# Shaping a minibinder against a Centaurea solstitialis Bet v I family protein

The target, a Bet v I/Major latex protein domain-containing protein: MAVVTSELEVPSSVSAPKLFKAYLDFPNLAPKVEPDVFKAVEYIKGDGGVGTVQQATLTDGSTNKVTVDAIDHNNLSFTSTTIEGGEWMQNLESATYDVKFVPDATNKGSTYKVSSVYKCKDPAKFTQENAKLADEYTKKTFKAIEAYIIANPNTY

The starting 74-residue binder: GYVYIDRHIKRLKKEGASEKELKEIREKIEKKFEERKKRAQEKGAKDQGFLEFIFFLLMVDEIREIVKEVKENN

This is the structural model for those sequences.
Amino acid sequence: MAVVTSELEVPSSVSAPKLFKAYLDFPNLAPKVEPDVFKAVEYIKGDGGVGTVQQATLTDGSTNKVTVDAIDHNNLSFTSTTIEGGEWMQNLESATYDVKFVPDATNKGSTYKVSSVYKCKDPAKFTQENAKLADEYTKKTFKAIEAYIIANPNTY
Amino acid sequence: GYVYIDRHIKRLKKEGASEKELKEIREKIEKKFEERKKRAQEKGAKDQGFLEFIFFLLMVDEIREIVKEVKENN
């Protein structure tokens, strides 16, 4: 089984604790910040803690299932794995994301860091360029959440 | 085909877009989708299902802008 990995870092003027809280609230945020993509995100198992299974229903009718593998409230990090998706995962066993929010020196801003690991069923069918495109979308979602927090400063 | 584009077009039809507008919108969106998929494949991206899905996700804002432009020109 081949593994493809990628690294993404995005600086932000939003503090790490706010971003972390926002990401833990993803089921409520996703349809608000990306209504053209997410119809709903629901817990089908658990309550948001470790072992939770989230199901995203997208506007195209497809679904994705994501497990919450780890949460670290002290380091402001979490790990999640997409275990089921539509056709985009047909050549993947799984996609695992290790997310952390690193405060800057002032604690007023931060850096969003994502390490992605794709376990490939067929290494000829998922390349580094596929991972780079996924990172572009990961960043797009981050910028939407960031903009929401800036526009709604009392929410987190 | 482009399942994601088809669903978007159906929604626009229910919202009152004309057949002329729907045709123009579809053509502009499909052209941009195909151009982006080709460039990605030239760089080494694989899997048509992945590419169609990822570009749906990446292009939602561009699609919205195309719709606005077509409606303003009609």

The target's site combines hydrophobic side chains (Val37, Leu58, Trp88, Phe126, Leu133, Tyr137) with polar and charged ones (Asp36, Asp60, Glu87, Gln90, Asn91, Lys140). All structures and outcomes here are computed, and no binding has been measured.

Each round is compared with the parent sequence, the best design up to that point. Swapped residues are always the binder's, and the partners they touch are the target's.

## Round 1: isoleucine in place of Ala40, tyrosine in place of Lys43, leucine in place of Ile54, glutamate in place of Asp61

Ala40 grazes Leu133, Lys43 rests on Glu129, Ile54 meets Leu133 and Ala134, and Asp61 forms a salt bridge with Lys140. What happens?

Prediction: The variant ranks far worse. Most contacts survive, but the longer Glu61 nears target Asp36 and binder Phe50 loses Leu133. Charge repulsion and shifted packing may both contribute.

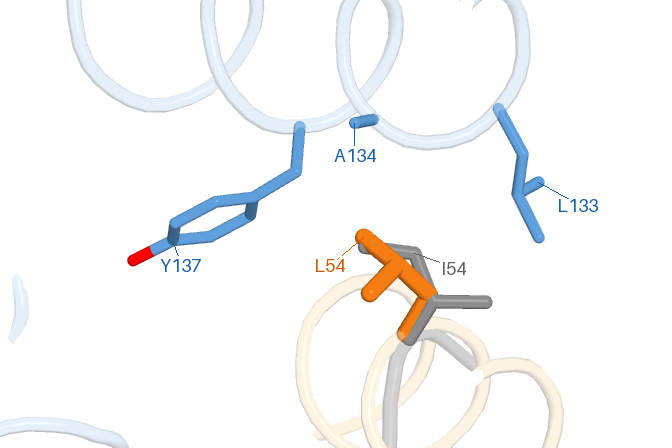
Leucine in place of Ile54 near Leu133, Ala134 and Tyr137, with the old side chain gray, the new orange and target residues blue. Each close-up shows one of several predicted models, with close polar atoms joined by dashes; the description keeps to bonds found in a majority of the models.

## Round 2: tryptophan in place of Tyr4, leucine in place of Phe50, tyrosine in place of Phe53

Tyr4 touches Asp60. In helix 3, Phe50 contacts Trp88, Phe126, Asn130 and Leu133, while Phe53 meets target Leu58 and Trp88. How does the variant fare?

Prediction: The calculation strongly disfavors it. Trp4 has no steady partner, Leu50 misses Leu133, and Tyr53 keeps its neighbors. A smaller side chain and an added hydroxyl may suit this hydrophobic patch poorly.

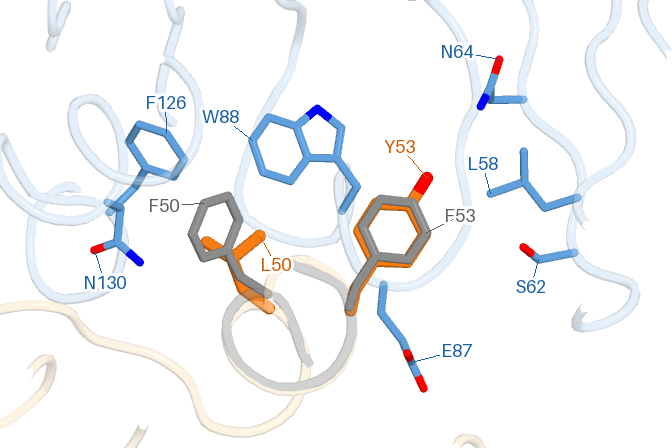
Leu50 and Tyr53 with target Leu58, Trp88 and Phe126.

## Round 3: proline in place of Ala45, phenylalanine in place of Lys46, leucine in place of Phe53, alanine in place of Leu57

In the loop, Ala45 touches Glu129, and Lys46 meets Lys125, Thr127 and Asn130. Phe53 contacts target Leu58 and Trp88; Leu57 contacts Val37 and Tyr137. What follows?

Prediction: The ranking is far worse, with no reliable placement of the binder. Shrinking two hydrophobic residues and stiffening the loop are plausible causes.

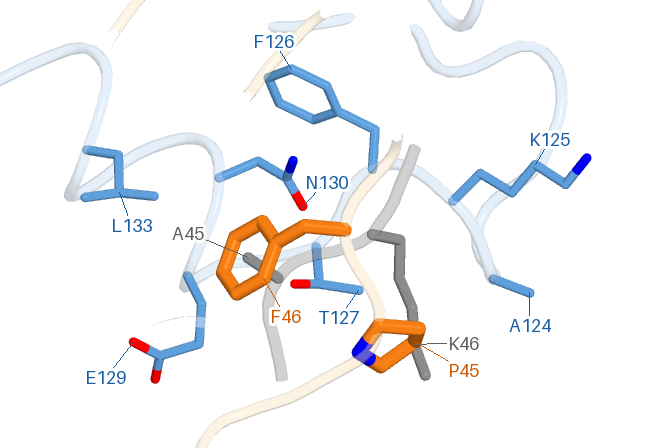
Pro45 and Phe46 near target Lys125, Thr127 and Glu129.

## Round 4: arginine in place of Asp47, tryptophan in place of Leu51, asparagine in place of Phe56

Asp47 hydrogen-bonds to Gln90 and Asn91. Leu51 only brushes Leu133, as Phe56 does Asp36 and Thr59. Where does this variant rank?

Prediction: It ranks far worse, and its docking is uncertain. Arginine cannot accept hydrogen bonds as aspartate does, though the other swaps could also disturb the fold.

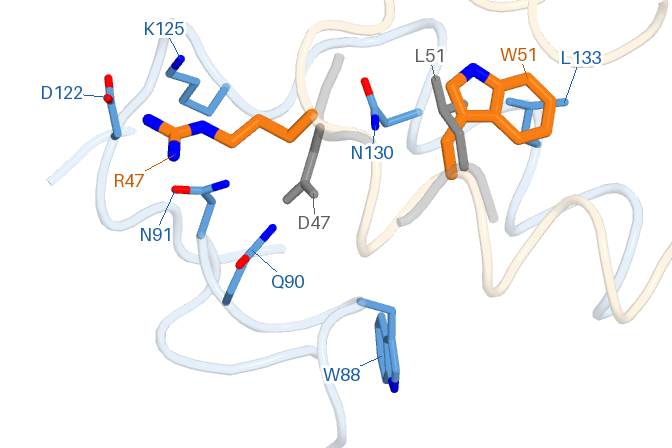
Arg47 and Trp51, overlaid on the parent's pose, near target Gln90, Asn91 and Leu133.

## Round 5: glutamine in place of Lys46, aspartate in place of Gln48 and Gly49, leucine in place of Phe55

Lys46 meets Lys125, Thr127 and Asn130, and Gln48 has no steady partner. Gly49 skims Glu87, Trp88 and Gln90, while Phe55 rests on Leu133. What is the effect?

Prediction: The calculation favors this variant, which becomes the parent sequence. Gln46 keeps the loop contacts without a positive charge beside Lys125. Asp49 hydrogen-bonds to Gln90, despite nearby Glu87, and binder Ile54 gains Tyr137 as Leu55 eases off Leu133. Aspartates near a helix's start can also stabilize it, but no swap is isolated.

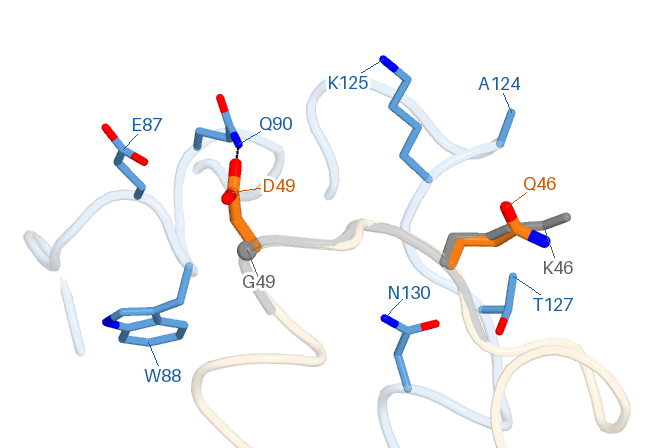
Gln46 and Asp49 with target Glu87, Gln90 and Lys125.

## Round 6: leucine in place of Gly44, leucine in place of Phe50, histidine in place of Phe53, arginine in place of Leu57

Gly44's backbone bonds to Thr127. The other three line helix 3, facing hydrophobic partners including Trp88, Phe126 and Tyr137. How do the swaps compare?

Prediction: They are strongly disfavored, and no dependable complex emerges. Burying polar histidine and charged arginine is probably costly.

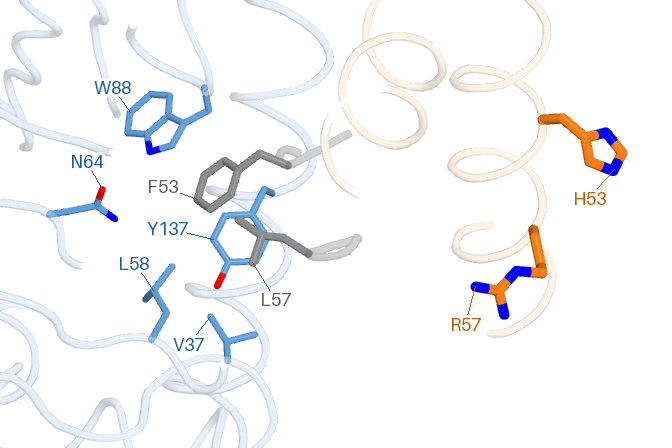
His53 and Arg57, overlaid on the parent's pose, near target Val37, Trp88 and Tyr137.

## Round 7: threonine in place of Arg11, alanine in place of Asp47, serine in place of Phe50, alanine in place of Leu57

Arg11 grazes Thr59, and Asp47 meets Asn91 and Lys125. Phe50 contacts Trp88, Phe126 and Asn130; Leu57 contacts Val37 and Tyr137. What results?

Prediction: A far worse ranking follows. Ala47 loses its partners, Ser50 keeps only Trp88, and Ala57 only Tyr137. The small side chains likely leave gaps.

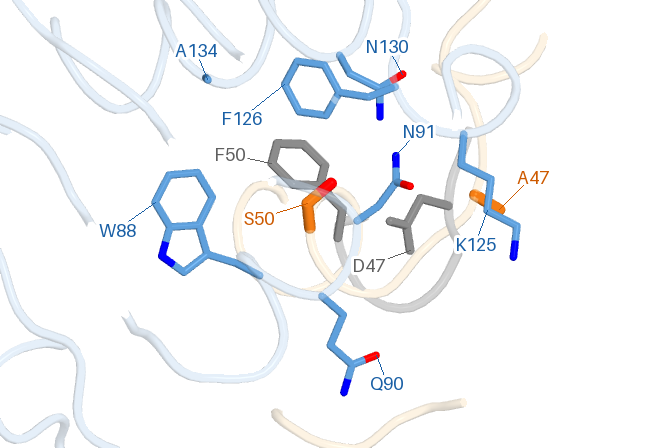
Ser50 and Ala47 near target Trp88, Asn91 and Phe126.

## Round 8: threonine in place of Ser18, lysine in place of Arg39, phenylalanine in place of Val60

Of these, only Val60 steadily touches the target, at Asp36 and Val37. How does the calculation respond?

Prediction: The ranking is about level, so the parent sequence stays. Phe60 keeps both partners, suggesting room for a ring but little to gain from it.

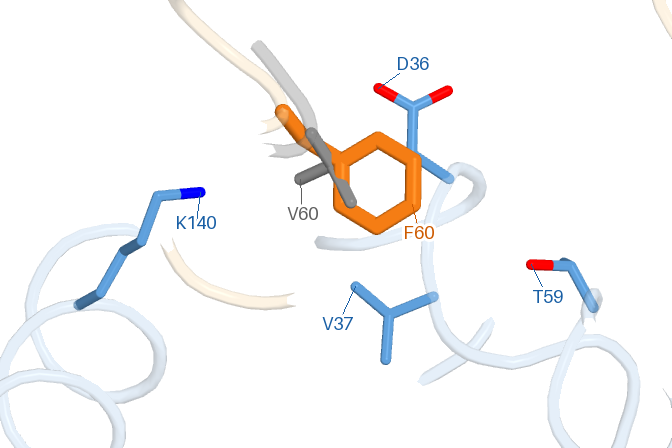
Phe60 beside target Asp36 and Val37.

## Round 9: isoleucine in place of Val3, leucine in place of Lys32, tyrosine in place of Phe33

These residues, in helices 1 and 2, have no steady target contacts. What happens?

Prediction: The variant ranks better and becomes the parent sequence. Ile3 reaches Glu87, while Leu32 and Tyr33 stay off the interface. Binder Tyr4 now hydrogen-bonds to Trp88's backbone, Arg7 pairs with Glu87, and Asp47 regains its bond to Gln90. Together, the swaps may seat helix 1 more snugly.

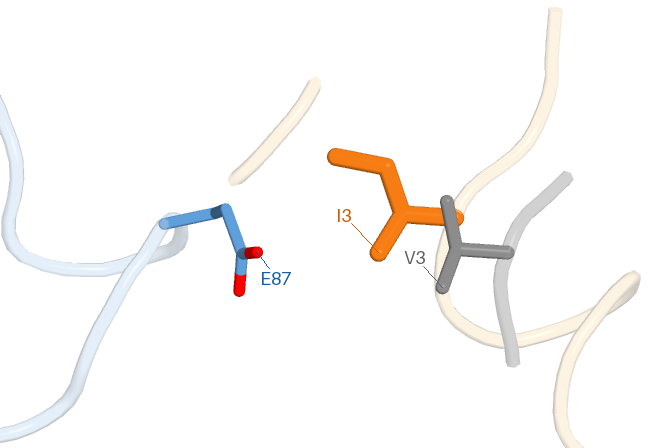
Ile3 beside target Glu87.

## Round 10: alanine in place of Lys43, tyrosine in place of Phe53, methionine in place of Leu57, asparagine in place of Leu58

Lys43 touches Glu129, and Phe53 meets target Leu58 and Trp88. Leu57 and binder Leu58 share Tyr137, also touching Val37 and Glu136 respectively. How does this set fare?

Prediction: It is heavily disfavored. Tyr53 loses target Leu58, and helix 1 loses contacts. Met57 keeps its partners and Asn58 bonds to the backbone of Leu133 and Tyr137, apparently too little to offset weaker hydrophobic packing.

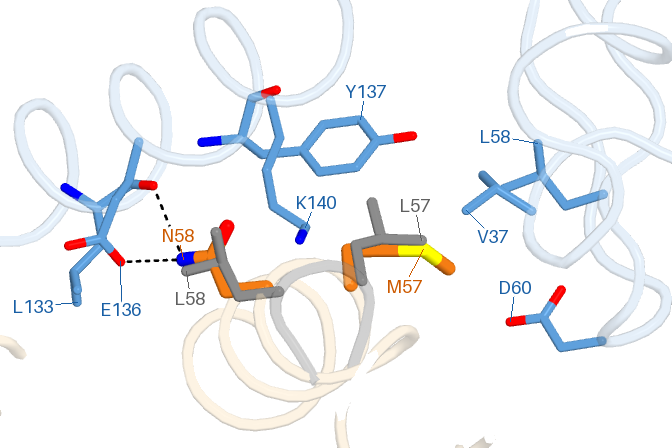
Asn58 and Met57 with target Val37, Leu133 and Tyr137.

## Round 11: asparagine in place of Lys43, lysine in place of Gly44, asparagine in place of Ala45, tyrosine in place of Phe50

Lys43 and Ala45 touch Glu129, Gly44 bonds to Thr127, and Phe50 nestles against Trp88 and Phe126. What is the outcome?

Prediction: The design ranks far worse and cannot be placed with confidence. The turn may need glycine's flexibility, or the pocket may resist a hydroxyl.

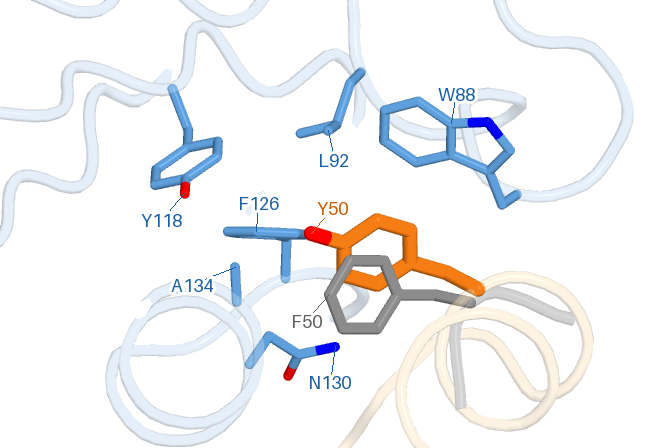
Tyr50, overlaid on the parent's pose, near target Trp88 and Phe126.

## Round 12: histidine in place of Tyr4, glutamate in place of Lys43, proline in place of Asp49, threonine in place of Asp61

Tyr4 bonds to Glu87 and Trp88, Lys43 touches Glu129, Asp49 bonds to Gln90, and Asp61 pairs with Lys140. Which way does the ranking go?

Prediction: It turns far worse. His4 switches to Asp60, Glu43 faces a like charge, and Pro49 and Thr61 only graze the target. Binder Phe50 gains neighbors, but the lost polar bonds probably matter more.

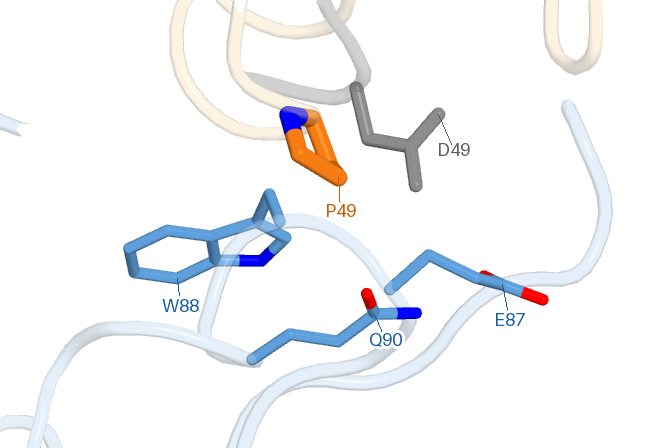
Pro49 near target Glu87, Trp88 and Gln90.

## Round 13: glutamate in place of Tyr4 and Asp49, histidine in place of Asp61

The parent's residues bond to Glu87 and Trp88, to Gln90, and to Lys140, respectively. What follows?

Prediction: The calculation strongly disfavors the variant. Glu4 approaches negative Asp60, Glu49 touches Gln90 without bonding, and His61 lacks the salt bridge. Charge and side-chain length both seem to matter.

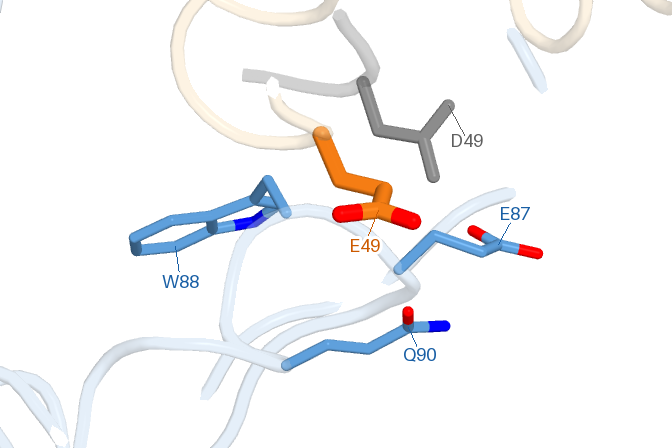
Glu49 with target Glu87, Trp88 and Gln90.

## Round 14: methionine in place of Ile9, alanine in place of Leu32, proline in place of Asp47

Only Asp47 steadily engages the target, bonding to Gln90 and Asn91. How does the variant compare?

Prediction: It ranks worse. Pro47 makes neither bond, and binder Tyr4 loses Trp88. These losses may explain the drop, although the distant swaps could affect the fold.

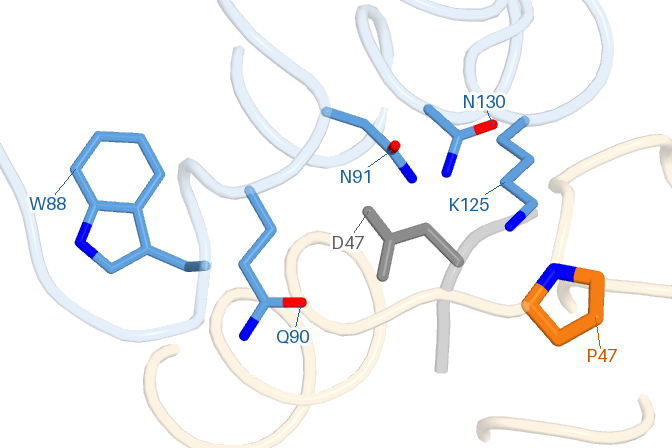
Pro47 near target Gln90 and Asn91.

## Round 15: glutamate in place of Arg36, leucine in place of Lys37, asparagine in place of Asp49, alanine in place of Val60

Arg36 and Lys37 lack steady partners. Asp49 bonds to Gln90, and Val60 meets target Asp36 and Val37. What is the effect?

Prediction: The combination is disfavored. Asn49 keeps Gln90 and adds a bond to Glu87's backbone, but binder Asp47 loses both its bonds and Ala60 scarcely reaches the target. Those losses likely outweigh the gain.

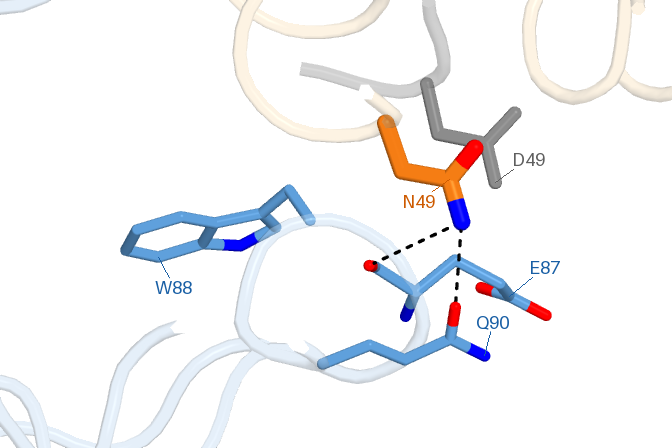
Asn49 with target Glu87, Trp88 and Gln90.

## Round 16: tyrosine in place of Arg7, asparagine in place of Gly44, leucine in place of Asp49, valine in place of Phe50

Arg7 pairs with Asp60 and Glu87, Gly44 bonds to Thr127, Asp49 bonds to Gln90, and Phe50 contacts Trp88, Phe126 and Asn130. What results?

Prediction: The variant ranks far worse. Asn44 keeps its bond, but Tyr7 trades salt bridges for a bond to Thr59's backbone. Leu49 cannot bond to Gln90 and Val50 misses Asn130, so the damage is probably shared.

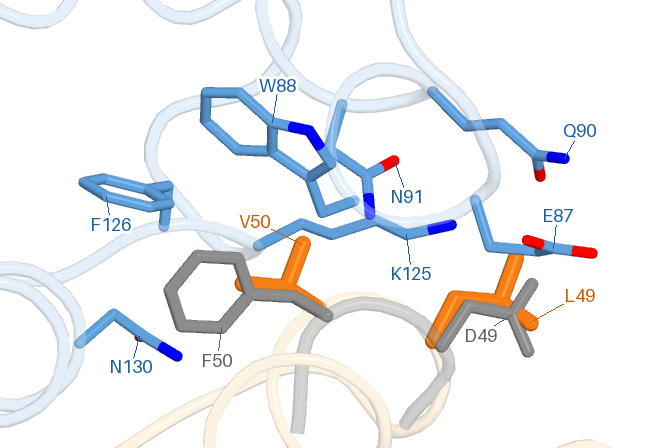
Val50 and Leu49 near target Trp88, Gln90 and Phe126.

## Round 17: isoleucine in place of Tyr4 and Leu55, tryptophan in place of Val60

Tyr4 bonds to Glu87 and Trp88, Leu55 brushes Leu133, and Val60 meets Asp36 and Val37. Where does this design rank?

Prediction: It ranks worse than the parent sequence. Ile4 makes neither bond, and Ile55 loses touch. Trp60 bonds to Asp36's backbone but gives up Val37. Since phenylalanine is tolerated there, bulk alone is a doubtful explanation.

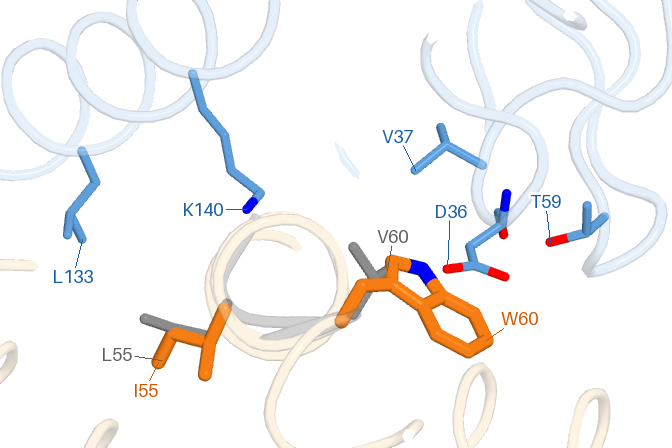
Trp60 and Ile55 near target Asp36, Val37 and Leu133.

## Round 18: tyrosine in place of Arg7, arginine in place of Phe50, methionine in place of Ile54

Arg7 pairs with Asp60 and Glu87, Phe50 lies against Trp88 and Phe126, and Ile54 meets Leu133, Ala134 and Tyr137. What happens?

Prediction: The swaps are strongly disfavored, leaving the binder's position unresolved. A charge among aromatic rings, plus the removal of Arg7's salt bridges, is a plausible cause.

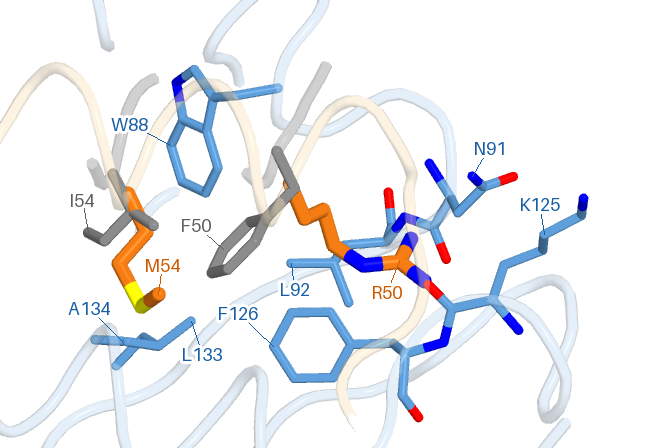
Arg50 and Met54, overlaid on the parent's pose, near target Trp88, Phe126 and Leu133.

## Round 19: serine in place of Glu34, asparagine in place of Lys43, glycine in place of Asp49, phenylalanine in place of Leu55

Glu34 has no steady partner, Lys43 touches Glu129, Asp49 bonds to Gln90, and Leu55 grazes Leu133. How does this set fare?

Prediction: It ranks worse. Phe55 regains Leu133, but Gly49 loses the Gln90 bond, and binder Tyr4 and Arg7 lose links to Trp88 and Glu87. This fits a contribution from Asp49 without isolating it.

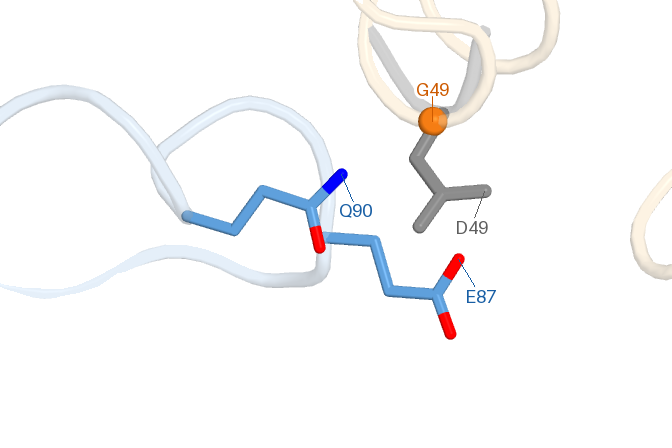
Gly49 near target Glu87 and Gln90.

## The resulting design

The best design carries the swaps of rounds 5 and 9: GYIYIDRHIKRLKKEGASEKELKEIREKIEKLYEERKKRAQEKGAQDDDFLEFILFLLMVDEIREIVKEVKENN

It ranks better than the start, and its interface is predicted with confidence.

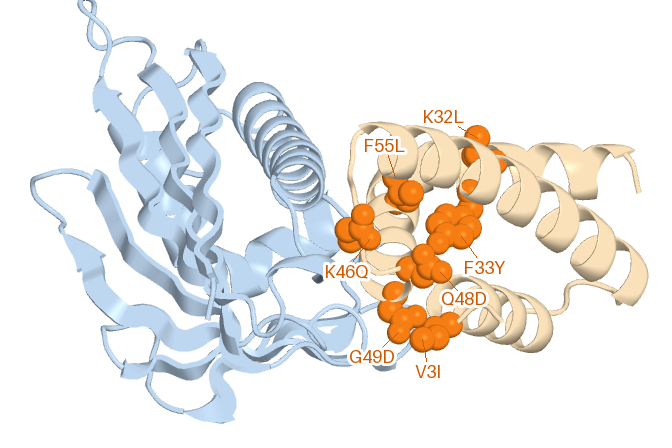
The whole complex, with the target pale blue, the binder pale orange and side chains that differ from the start as orange spheres.

## What this target wants

The predictions favor a hydrophobic face on the binder's helix 3: phenylalanines at 50 and 53 against target Trp88, with aliphatic Ile54, Leu57 and Leu58 around target Tyr137. Position 60 accepts valine or phenylalanine.

Around that face, they favor matched polar groups. Binder Asp47 and Asp49 bond to target Gln90, and Asp47 also to Asn91. Asp61 pairs with target Lys140, and Arg64 with Asp36. In helix 1, Ile3, Tyr4 and Arg7 gather at target Glu87, while the loop's Gly44 and Gln46 offer backbone bonds to target Thr127 and Asn130.

The calculation disfavors variants that shrink the hydrophobic face, add polarity to it, remove these bonds, or bring acids toward target Asp60 or Glu129. Because swaps always come in groups, each preference is an inference, best supported at binder Phe50, where every variant with a replacement ranks far worse.